# Nanobody design against ThiS

The target is the sulfur carrier protein ThiS from *Victivallis vadensis*.

Target sequence: MKINFNENEYETEAGTTLAAFLAAQKVNTARLILEYNGEVLDPAAELSGIVLNEGDRINAFSLVAGG

Starting nanobody, numbered sequentially along the chain: QVQLVESGGGLVQAGDSLRLSCAASGRILDNYAMAWFRQAPGKEREFVAAILWSEDGTYYADSVRGRFTISKDNAKNTVNLRMNSLKSEDTAIYYCAALALIGEDSPPGGNPKNYWGQGTQVTVSS

Folding the sequences together gives this model.
């Protein structure tokens, strides 16, 4: 199935969760702003419980503390 | 409870600069980022810029990198967006947000809630 991640198209297997997808993309999760289909998620979201669908949009913005 | 109020929007010409401010009423916790989003007519809301509230760290959308600068004043409980070299495609309602960050350091307790302002209109004429 096709999904949009940070404005790029990706193919992934049916049944893939949002957590598994982010892990596969090696997203830095230390300080993350995560948008899923227009909704900015908060820490209460269970990312392993969100199953991706055809055409889903994911934007992930990792804020790295300055150093 | 946090309430966010944006100000500084207006009508400007392409190439102009504009400064938006966001005033927060209430305490913003350490594991938050302040952010700006925008929504043009007929389009979905899009990310513009973010800044860590209690640490150094910023992030910009590619479309604004090098033209916009996000800054904060923790003592005044405000965040600002300086917009230089404005273009007609920057026309949108700009929203301030206080976002609870997802991460390994997120406390399991507490009340992690995102807060949104009501928006301020920026119009850039050609």
């Amino acid at each position: 199935m096709k999904i949009n991640f940070n404005e790029n198209e990706y193919e992934t297997e049916a049944g893939t969760t949002l957590a598994a997808f982010l892990a596969a993309q090696k997203v830095n999760t230390a300080r993350l702003i995560l948008e899923y289909n227009g909704e900015v998620l908060d820490p209460a979201a269970e990312l392993s419980g969100i199953v991706l669908n055809e055409g889903d949009r994911i934007n992930a913005f990792s804020l790295v503390a300055g150093g | 409870q946090v309430q966010l109020v944006e100000s500084g929007g207006g009508l400007v010409q392409a190439g102009d600069s504009l400064r938006l401010s966001c005033a927060a009423s209430g305490r913003i916790l350490d594991n938050y980022a302040m952010a700006w989003f925008r929504q043009a007519p007929g389009k979905e809301r899009e990310f513009v810029a973010a800044i860590l509230w209690s640490e150094d760290g910023t992030y910009y959308a590619d479309s604004v990198r090098g033209r916009f600068t996000i800054s904060k004043d923790n003592a005044k409980n405000t965040v600002n967006l300086r917009m230089n070299s404005l273009k007609s495609e920057d026309t949108a309602i700009y929203y301030c947000a206080a976002l609870a960050l997802i991460g390994e350091d997120s406390p399991p307790g507490g009340n992690p809630k995102n807060y949104w302002g009501q928006g301020t209109q920026v119009t850039v004429s050609s």

The structures and effects described here come from a computational model and have not been checked by measurement.

## CDR1 and CDR2 near target Leu63

Trial 1 makes the CDR1 change Ala33→Phe, and the design ranks far worse than the starting nanobody. The alanine only grazes target Ile33 and Leu63, and with phenylalanine the model cannot place the binder reliably. There is probably no room for a ring here.

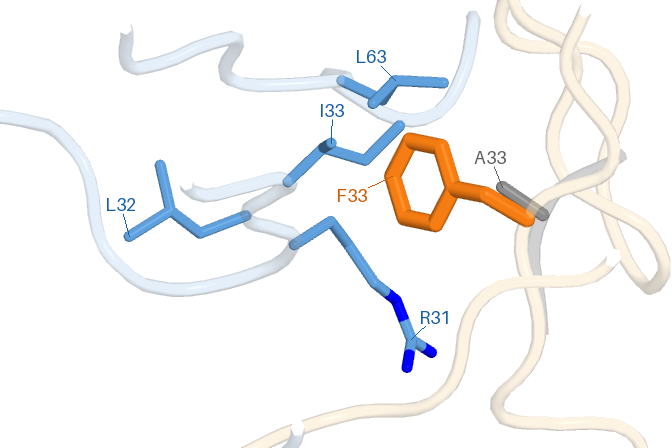
Ala33→Phe laid onto the earlier pose near target Arg31, Ile33 and Leu63, with the old side chain gray, the new one orange and target residues blue. Here and below, any dashes link polar atoms that lie close in one sampled model; the discussion ignores those that don't recur across predictions.

In trial 2, Gly57→Tyr in CDR2 greatly increases predicted affinity. Glycine hardly reaches target Leu63, whereas tyrosine lies against Leu63, Val64 and Ala65, plausibly covering a nonpolar stretch of the target's C-terminal tail. In CDR3, Ile102 gains a backbone hydrogen bond with target Arg31, and Glu104 loses one with target Thr29. This design becomes the incumbent.

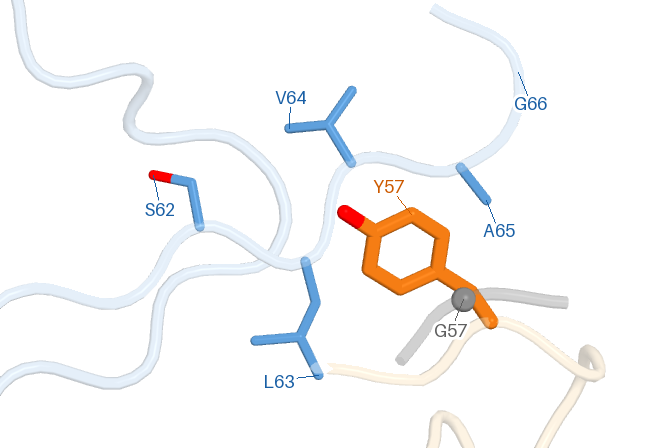
Gly57→Tyr beside target Leu63, Val64 and Ala65.

Trial 3 tries Tyr57→Pro, which is strongly disfavored by the calculation. Proline still meets target Val64 and Ala65 but loses Leu63. Its short reach and constrained backbone may both be costly, and the tyrosine stays.

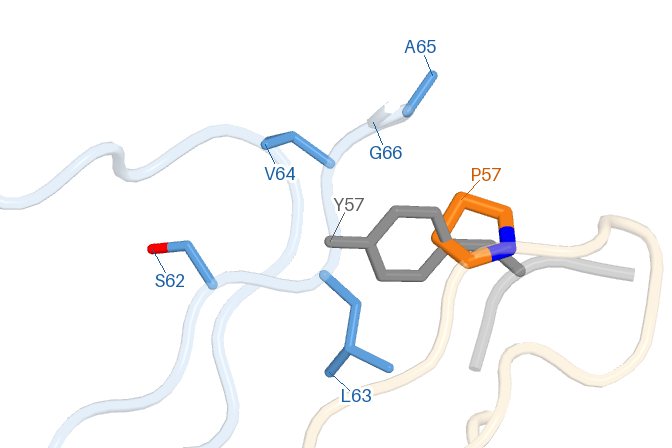
Tyr57→Pro beside target Leu63, Val64 and Ala65.

## The surface around target Arg31

With Leu101→Ile in CDR3, trial 4 ranks worse than the incumbent. Isoleucine keeps leucine's contact with target Arg31 and adds Leu32. The neighboring Ile102 gains contact with target Pro43 but loses its backbone hydrogen bond to Arg31. Branching close to the backbone may shift the loop enough to spoil that pairing.

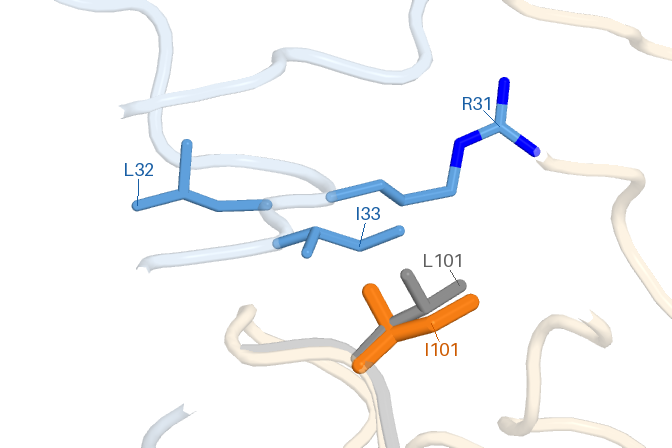
Leu101→Ile near target Arg31, Leu32 and Ile33.

Trial 5 combines Ile51→Val/Leu52→His in CDR2, and predicted affinity increases. Position 51 goes from no stable contact to brushing target Leu63, while His52 retains leucine's contact with target Arg31 and gives up Leu63. Binder Tyr57 now reaches Arg31 too, and Thr58 forms a backbone hydrogen bond with target Val64 and touches Gly67. The closer fit to the tail may outweigh the loss of the salt bridge between binder Glu55 and target Arg31. Neither change can be credited alone, and both enter the incumbent.

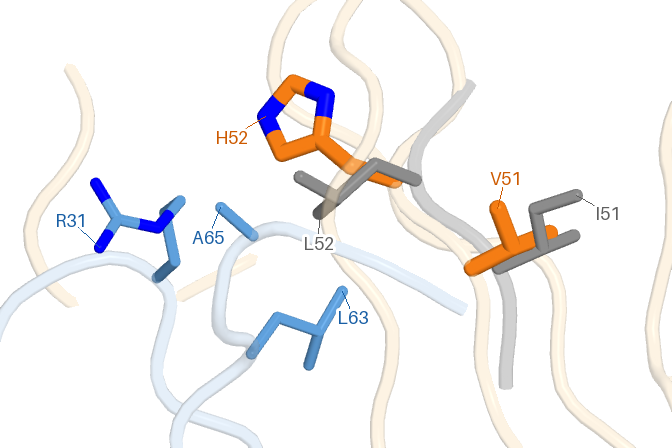
Ile51→Val/Leu52→His near target Arg31, Leu63 and Ala65.

## Nonpolar contacts of CDR3 and CDR1

Predicted affinity decreases sharply in trial 6, with Ile102→Ser. Isoleucine sits against target Leu32, Leu34, Leu41 and Asp42, and of these serine keeps only Leu32. The backbone hydrogen bonds to target Arg31 and Leu32 survive, which suggests that the cost lies in leaving a largely hydrophobic patch unfilled.

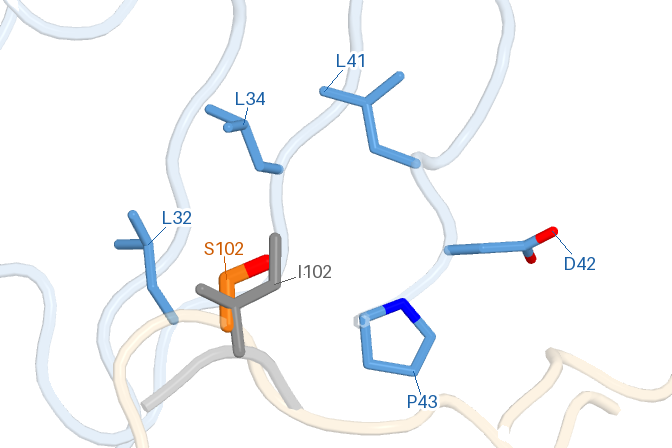
Ile102→Ser among target Leu32, Leu34, Leu41, Asp42 and Pro43.

Trial 7 introduces Ala33→Leu and ranks far worse. The alanine's light contact with target Ile33 and Leu63 gives way to a complex with no dependable arrangement. Leucine would suit those neighbors chemically, so size is the likely obstacle, as with phenylalanine.

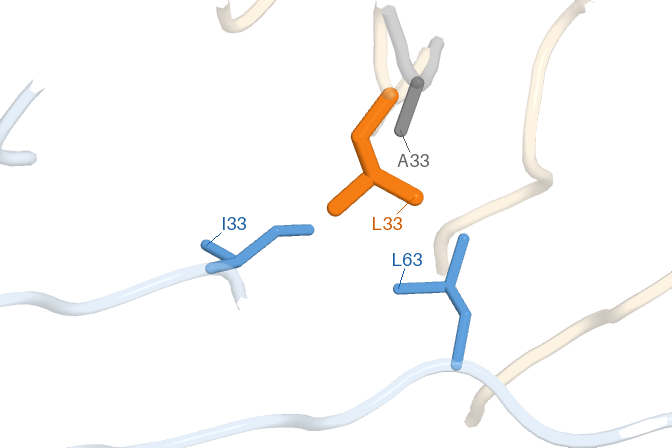
Ala33→Leu laid onto the earlier pose near target Ile33 and Leu63.

The change in trial 8 is Leu101→Glu, and the calculation strongly disfavors it. Leucine rests against target Arg31 and Ile33, but the glutamate variant has no well-defined binding mode. Although the arginine offers an opposite charge, this position probably faces its hydrocarbon stem and the isoleucine, a poor place to bury a carboxylate.

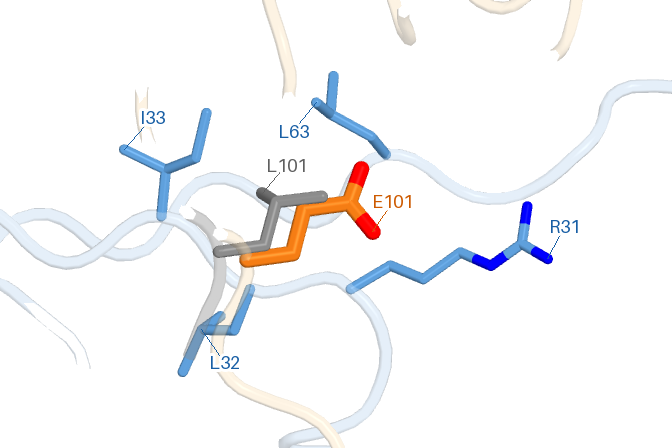
Leu101→Glu near target Arg31, Ile33 and Leu63.

In trial 9, Ala100→Gly decreases predicted affinity. Alanine's methyl group sits against target Pro43, which glycine scarcely reaches. Losing that small contact, perhaps along with some rigidity in CDR3, would account for the result.

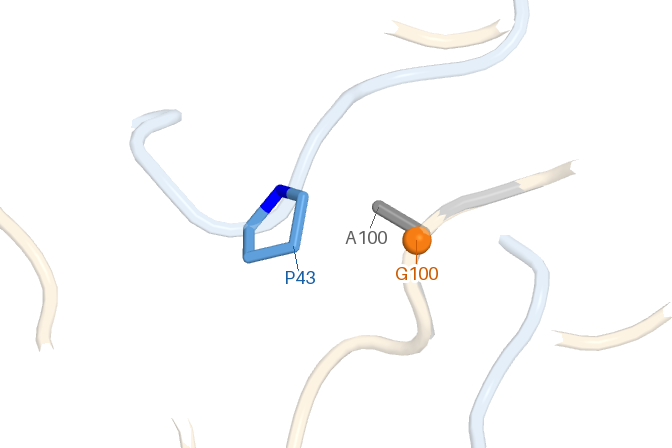
Ala100→Gly beside target Pro43.

## The target's tail and the neighboring strand

Trial 10, Tyr57→His, ranks worse than the incumbent. Histidine keeps target Leu63, Val64 and Ala65 but no longer reaches Arg31. Binder Thr58 loses its hydrogen bond to Val64 and its contact with Gly67, and Tyr59 leaves Leu63. Binder Ala50 and Leu101 pick up Leu63 and the Glu55 salt bridge returns, apparently without compensating. The more polar ring may hold the tail less well.

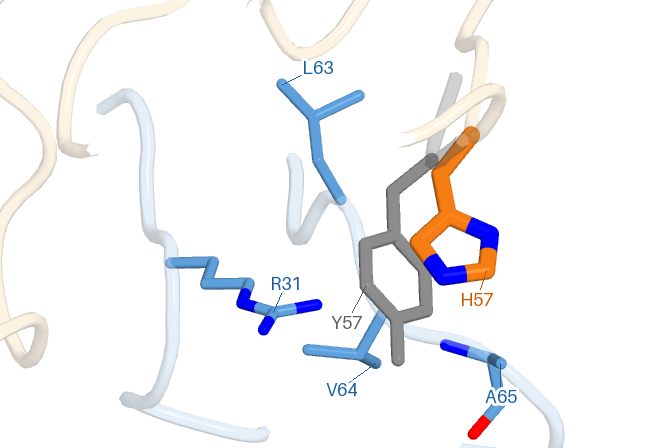
Tyr57→His near target Arg31, Leu63, Val64 and Ala65.

With Ala33→Ser in trial 11, predicted affinity is essentially unchanged. Serine skims target Ile33 and Leu63 just as alanine does, supporting the idea that small size matters most here. The incumbent keeps alanine.

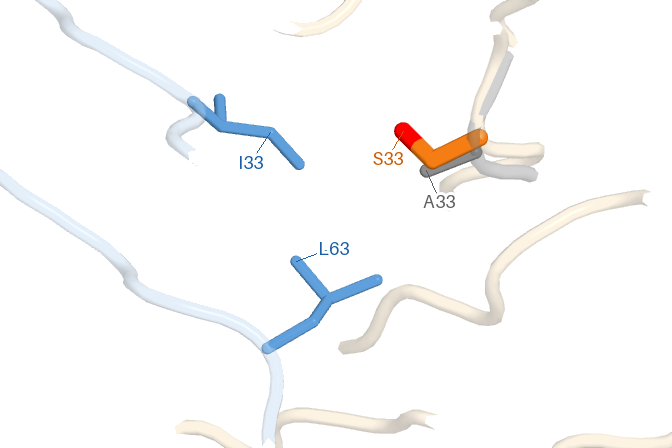
Ala33→Ser near target Ile33 and Leu63.

Trial 12 pairs Tyr57→Ser/Asn114→Asp and is heavily disfavored by the calculation. In the incumbent, Tyr57 covers target Arg31 and the tail, while Asn114 in CDR3 hydrogen-bonds to the backbone of target Val40. The variant cannot be positioned with confidence. Serine offers little nonpolar surface, and aspartate lacks asparagine's hydrogen-bond donor, so either change could be responsible.

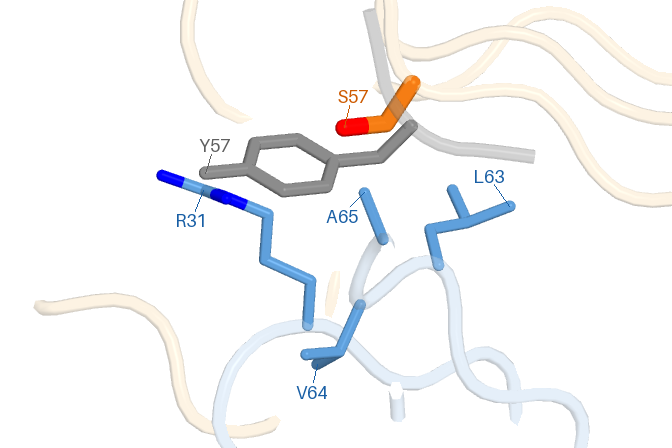
Tyr57→Ser near target Arg31, Leu63, Val64 and Ala65.

## The patch around target Leu32 and Leu34

Leu29→Ser/Ile102→Ser ranks far worse in trial 13. Position 29 in CDR1 has no lasting target contact with either side chain. Ser102 loses isoleucine's packing and backbone hydrogen bonds, only brushing target Thr29, Leu32 and Pro43. Binder Leu101, Glu104 and Asn114 also let go of target Ile33, Arg31 and Val40, respectively. Ile102→Ser was very costly alone, so the part played by position 29 is unclear.

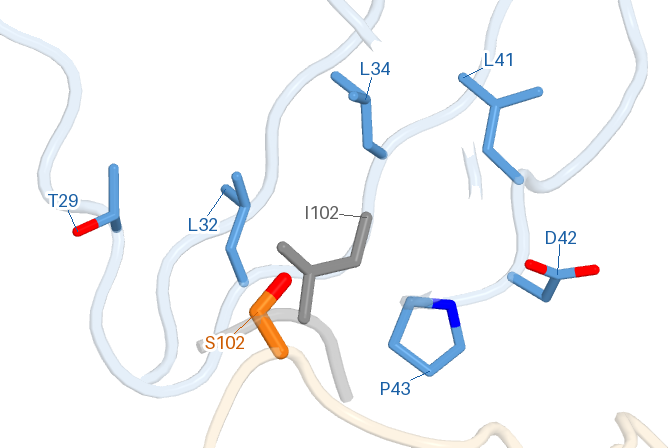
Ile102→Ser near target Thr29, Leu32, Leu34 and Pro43.

Trial 14 substitutes Ile102→Arg, and predicted affinity decreases. Arginine preserves the backbone pairing and the contacts with target Leu32 and Leu34, loses Leu41, and extends to Pro43 and Leu47. It also hydrogen-bonds to the backbone of target Asp42, Pro43 and Ala45. Elsewhere, binder Ala50 gains target Leu63, but Thr58 loses Gly67 and Asn114 loses its bond to Val40. Arginine's long stem may partly replace isoleucine, which would explain a milder penalty than serine's, but the added polar contacts bring no net gain.

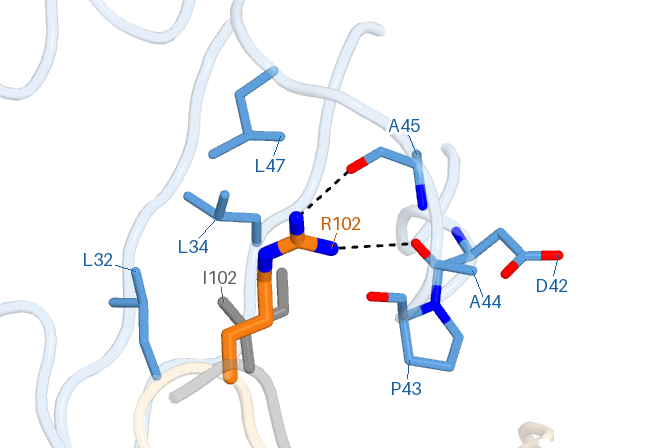
Ile102→Arg near target Leu32, Leu34, Asp42, Pro43, Ala45 and Leu47.

## Target Phe61 to Leu63 and the adjoining loops

In trial 15, the CDR2 change Tyr59→Ala is favored by the calculation. Tyrosine contacts target Phe61 and Leu63, while alanine keeps only Leu63. The contacts do not explain the gain, although the ring may have been crowding this edge of the interface. Ala59 joins the incumbent.

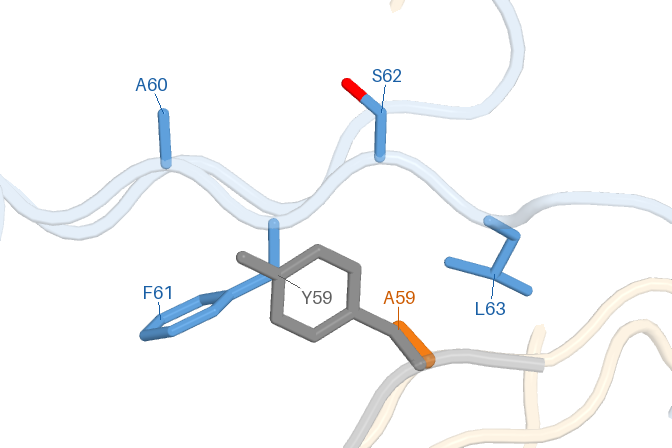
Tyr59→Ala beside target Phe61, Ser62 and Leu63.

Trial 16 makes Leu101→Gln, with a large decrease in predicted affinity. Glutamine trades leucine's packing against target Arg31 and Ile33 for a hydrogen bond to the backbone of Leu32. Binder Ile102 loses its backbone bonds to Arg31 and Leu32, as well as its packing against Leu32. New contacts from binder Phe47 to target Ile33 and from Ile102 to target Asp42 do not offset this. The amide may compete for the backbone that CDR3 otherwise pairs with.

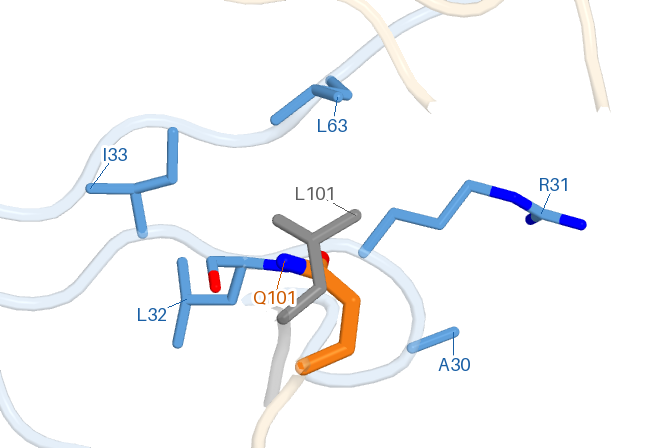
Leu101→Gln near target Arg31, Leu32 and Ile33.

For Asp56→Tyr/Ala100→Phe in trial 17, the ranking is far worse. Position 56 in CDR2 only skirts the target's tail in either form, and Phe100 contacts target Pro43 as alanine did. Binder Leu101 gains target Leu63, but Ile102 loses Leu41, Glu104 loses Arg31, and Asn114 loses its bond to Val40. These CDR3 losses suggest that the phenylalanine displaces the loop, though the changes are not tested separately.

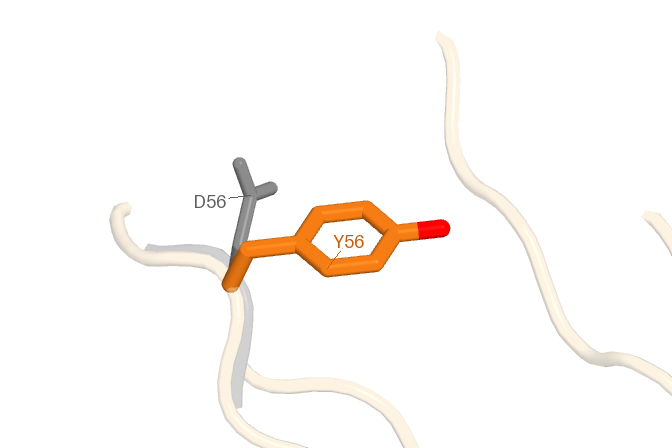
Asp56→Tyr, with no target residue close enough to be drawn.

Trial 18 brings Tyr57→Val/Leu99→Asn and ranks about level with the incumbent, which is retained. Valine keeps target Arg31, Leu63 and Val64 while losing Ala65. Asn99 in CDR3 keeps target Ile33 but loses Val40. Binder Tyr60 takes over target Gly67 from Thr58, and Ala50 and Ile102 gain target Leu63 and Asp42, respectively. An aromatic ring thus seems dispensable at position 57 in this combination, although the effects of the changes could be cancelling.

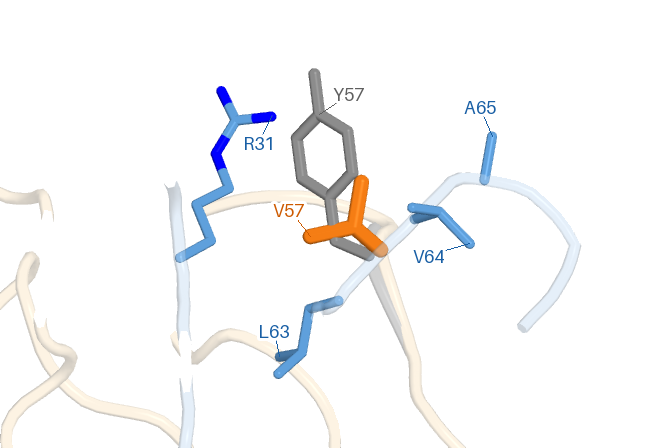
Tyr57→Val near target Arg31, Leu63, Val64 and Ala65.

In trial 19, Ala59→Leu/Leu101→Phe decreases predicted affinity by a wide margin. Leu59 adds target Phe61 to its Leu63 contact, and Phe101 adds target Leu32 and Leu63 to Arg31 and Ile33. Binder Ala50 and Ile102 gain target Leu63 and Pro43, and Glu104 swaps packing against target Arg31 for a hydrogen bond to its backbone. However, Ile102 loses its backbone bond to Arg31, and Thr58 loses target Gly67. Extra bulk at either changed position may distort the fit despite the broader contact.

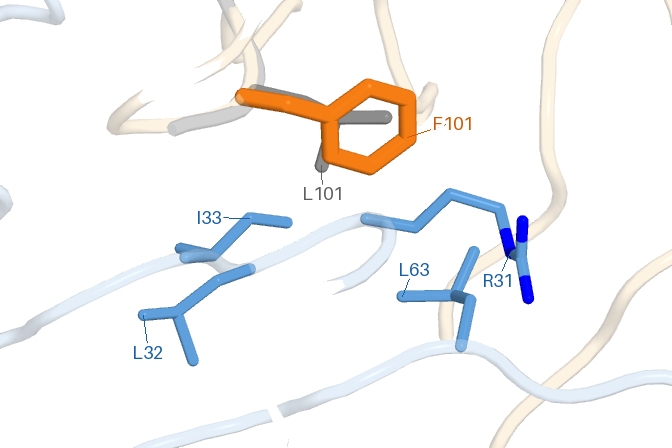
Leu101→Phe near target Arg31, Leu32, Ile33 and Leu63.

## What the predictions favor against ThiS

The best design is the incumbent from trial 15, carrying Ile51→Val/Leu52→His/Gly57→Tyr/Tyr59→Ala, all in CDR2. It ranks far better than the start, and its interface is modelled with confidence.

Final sequence: QVQLVESGGGLVQAGDSLRLSCAASGRILDNYAMAWFRQAPGKEREFVAAVHWSEDYTAYADSVRGRFTISKDNAKNTVNLRMNSLKSEDTAIYYCAALALIGEDSPPGGNPKNYWGQGTQVTVSS

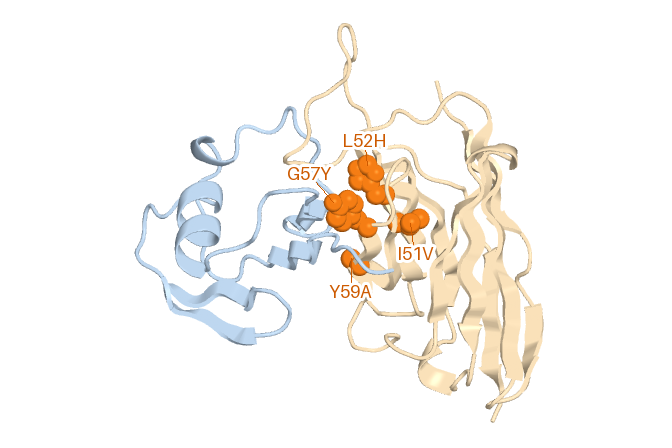
The final complex, with the target pale blue, the binder pale orange and side chains that differ from the start as orange spheres.

In CDR3, the predictions favor Ile102 on the hydrophobic patch of target Leu32, Leu34 and Leu41, with its backbone paired to target Arg31 and Leu32. Leucine outranks every alternative tried at position 101, against target Arg31 and Ile33, and alanine suits position 100, against target Pro43.

In CDR2, they favor a side chain at position 57 with enough nonpolar surface to cover target Leu63 and Val64, with tyrosine the best supported. Val51 and His52 are favored together, accompanied by backbone pairing between binder Thr58 and target Val64, and alanine is preferred to tyrosine at position 59.

The framework supplies further contacts that no trial changes directly. Binder Phe37 and Trp116 meet target Val40, Phe47 meets target Phe61, Glu44 forms a salt bridge with target Arg57, and Arg45 hydrogen-bonds to the backbone of target Gly38.

The calculation disfavors bulk at binder position 33, proline or histidine at 57, glycine at 100, and the polar or charged replacements tried at 101 and 102. Added contacts offer no predicted advantage in the variants that disturb the backbone pairing between CDR3 and the target.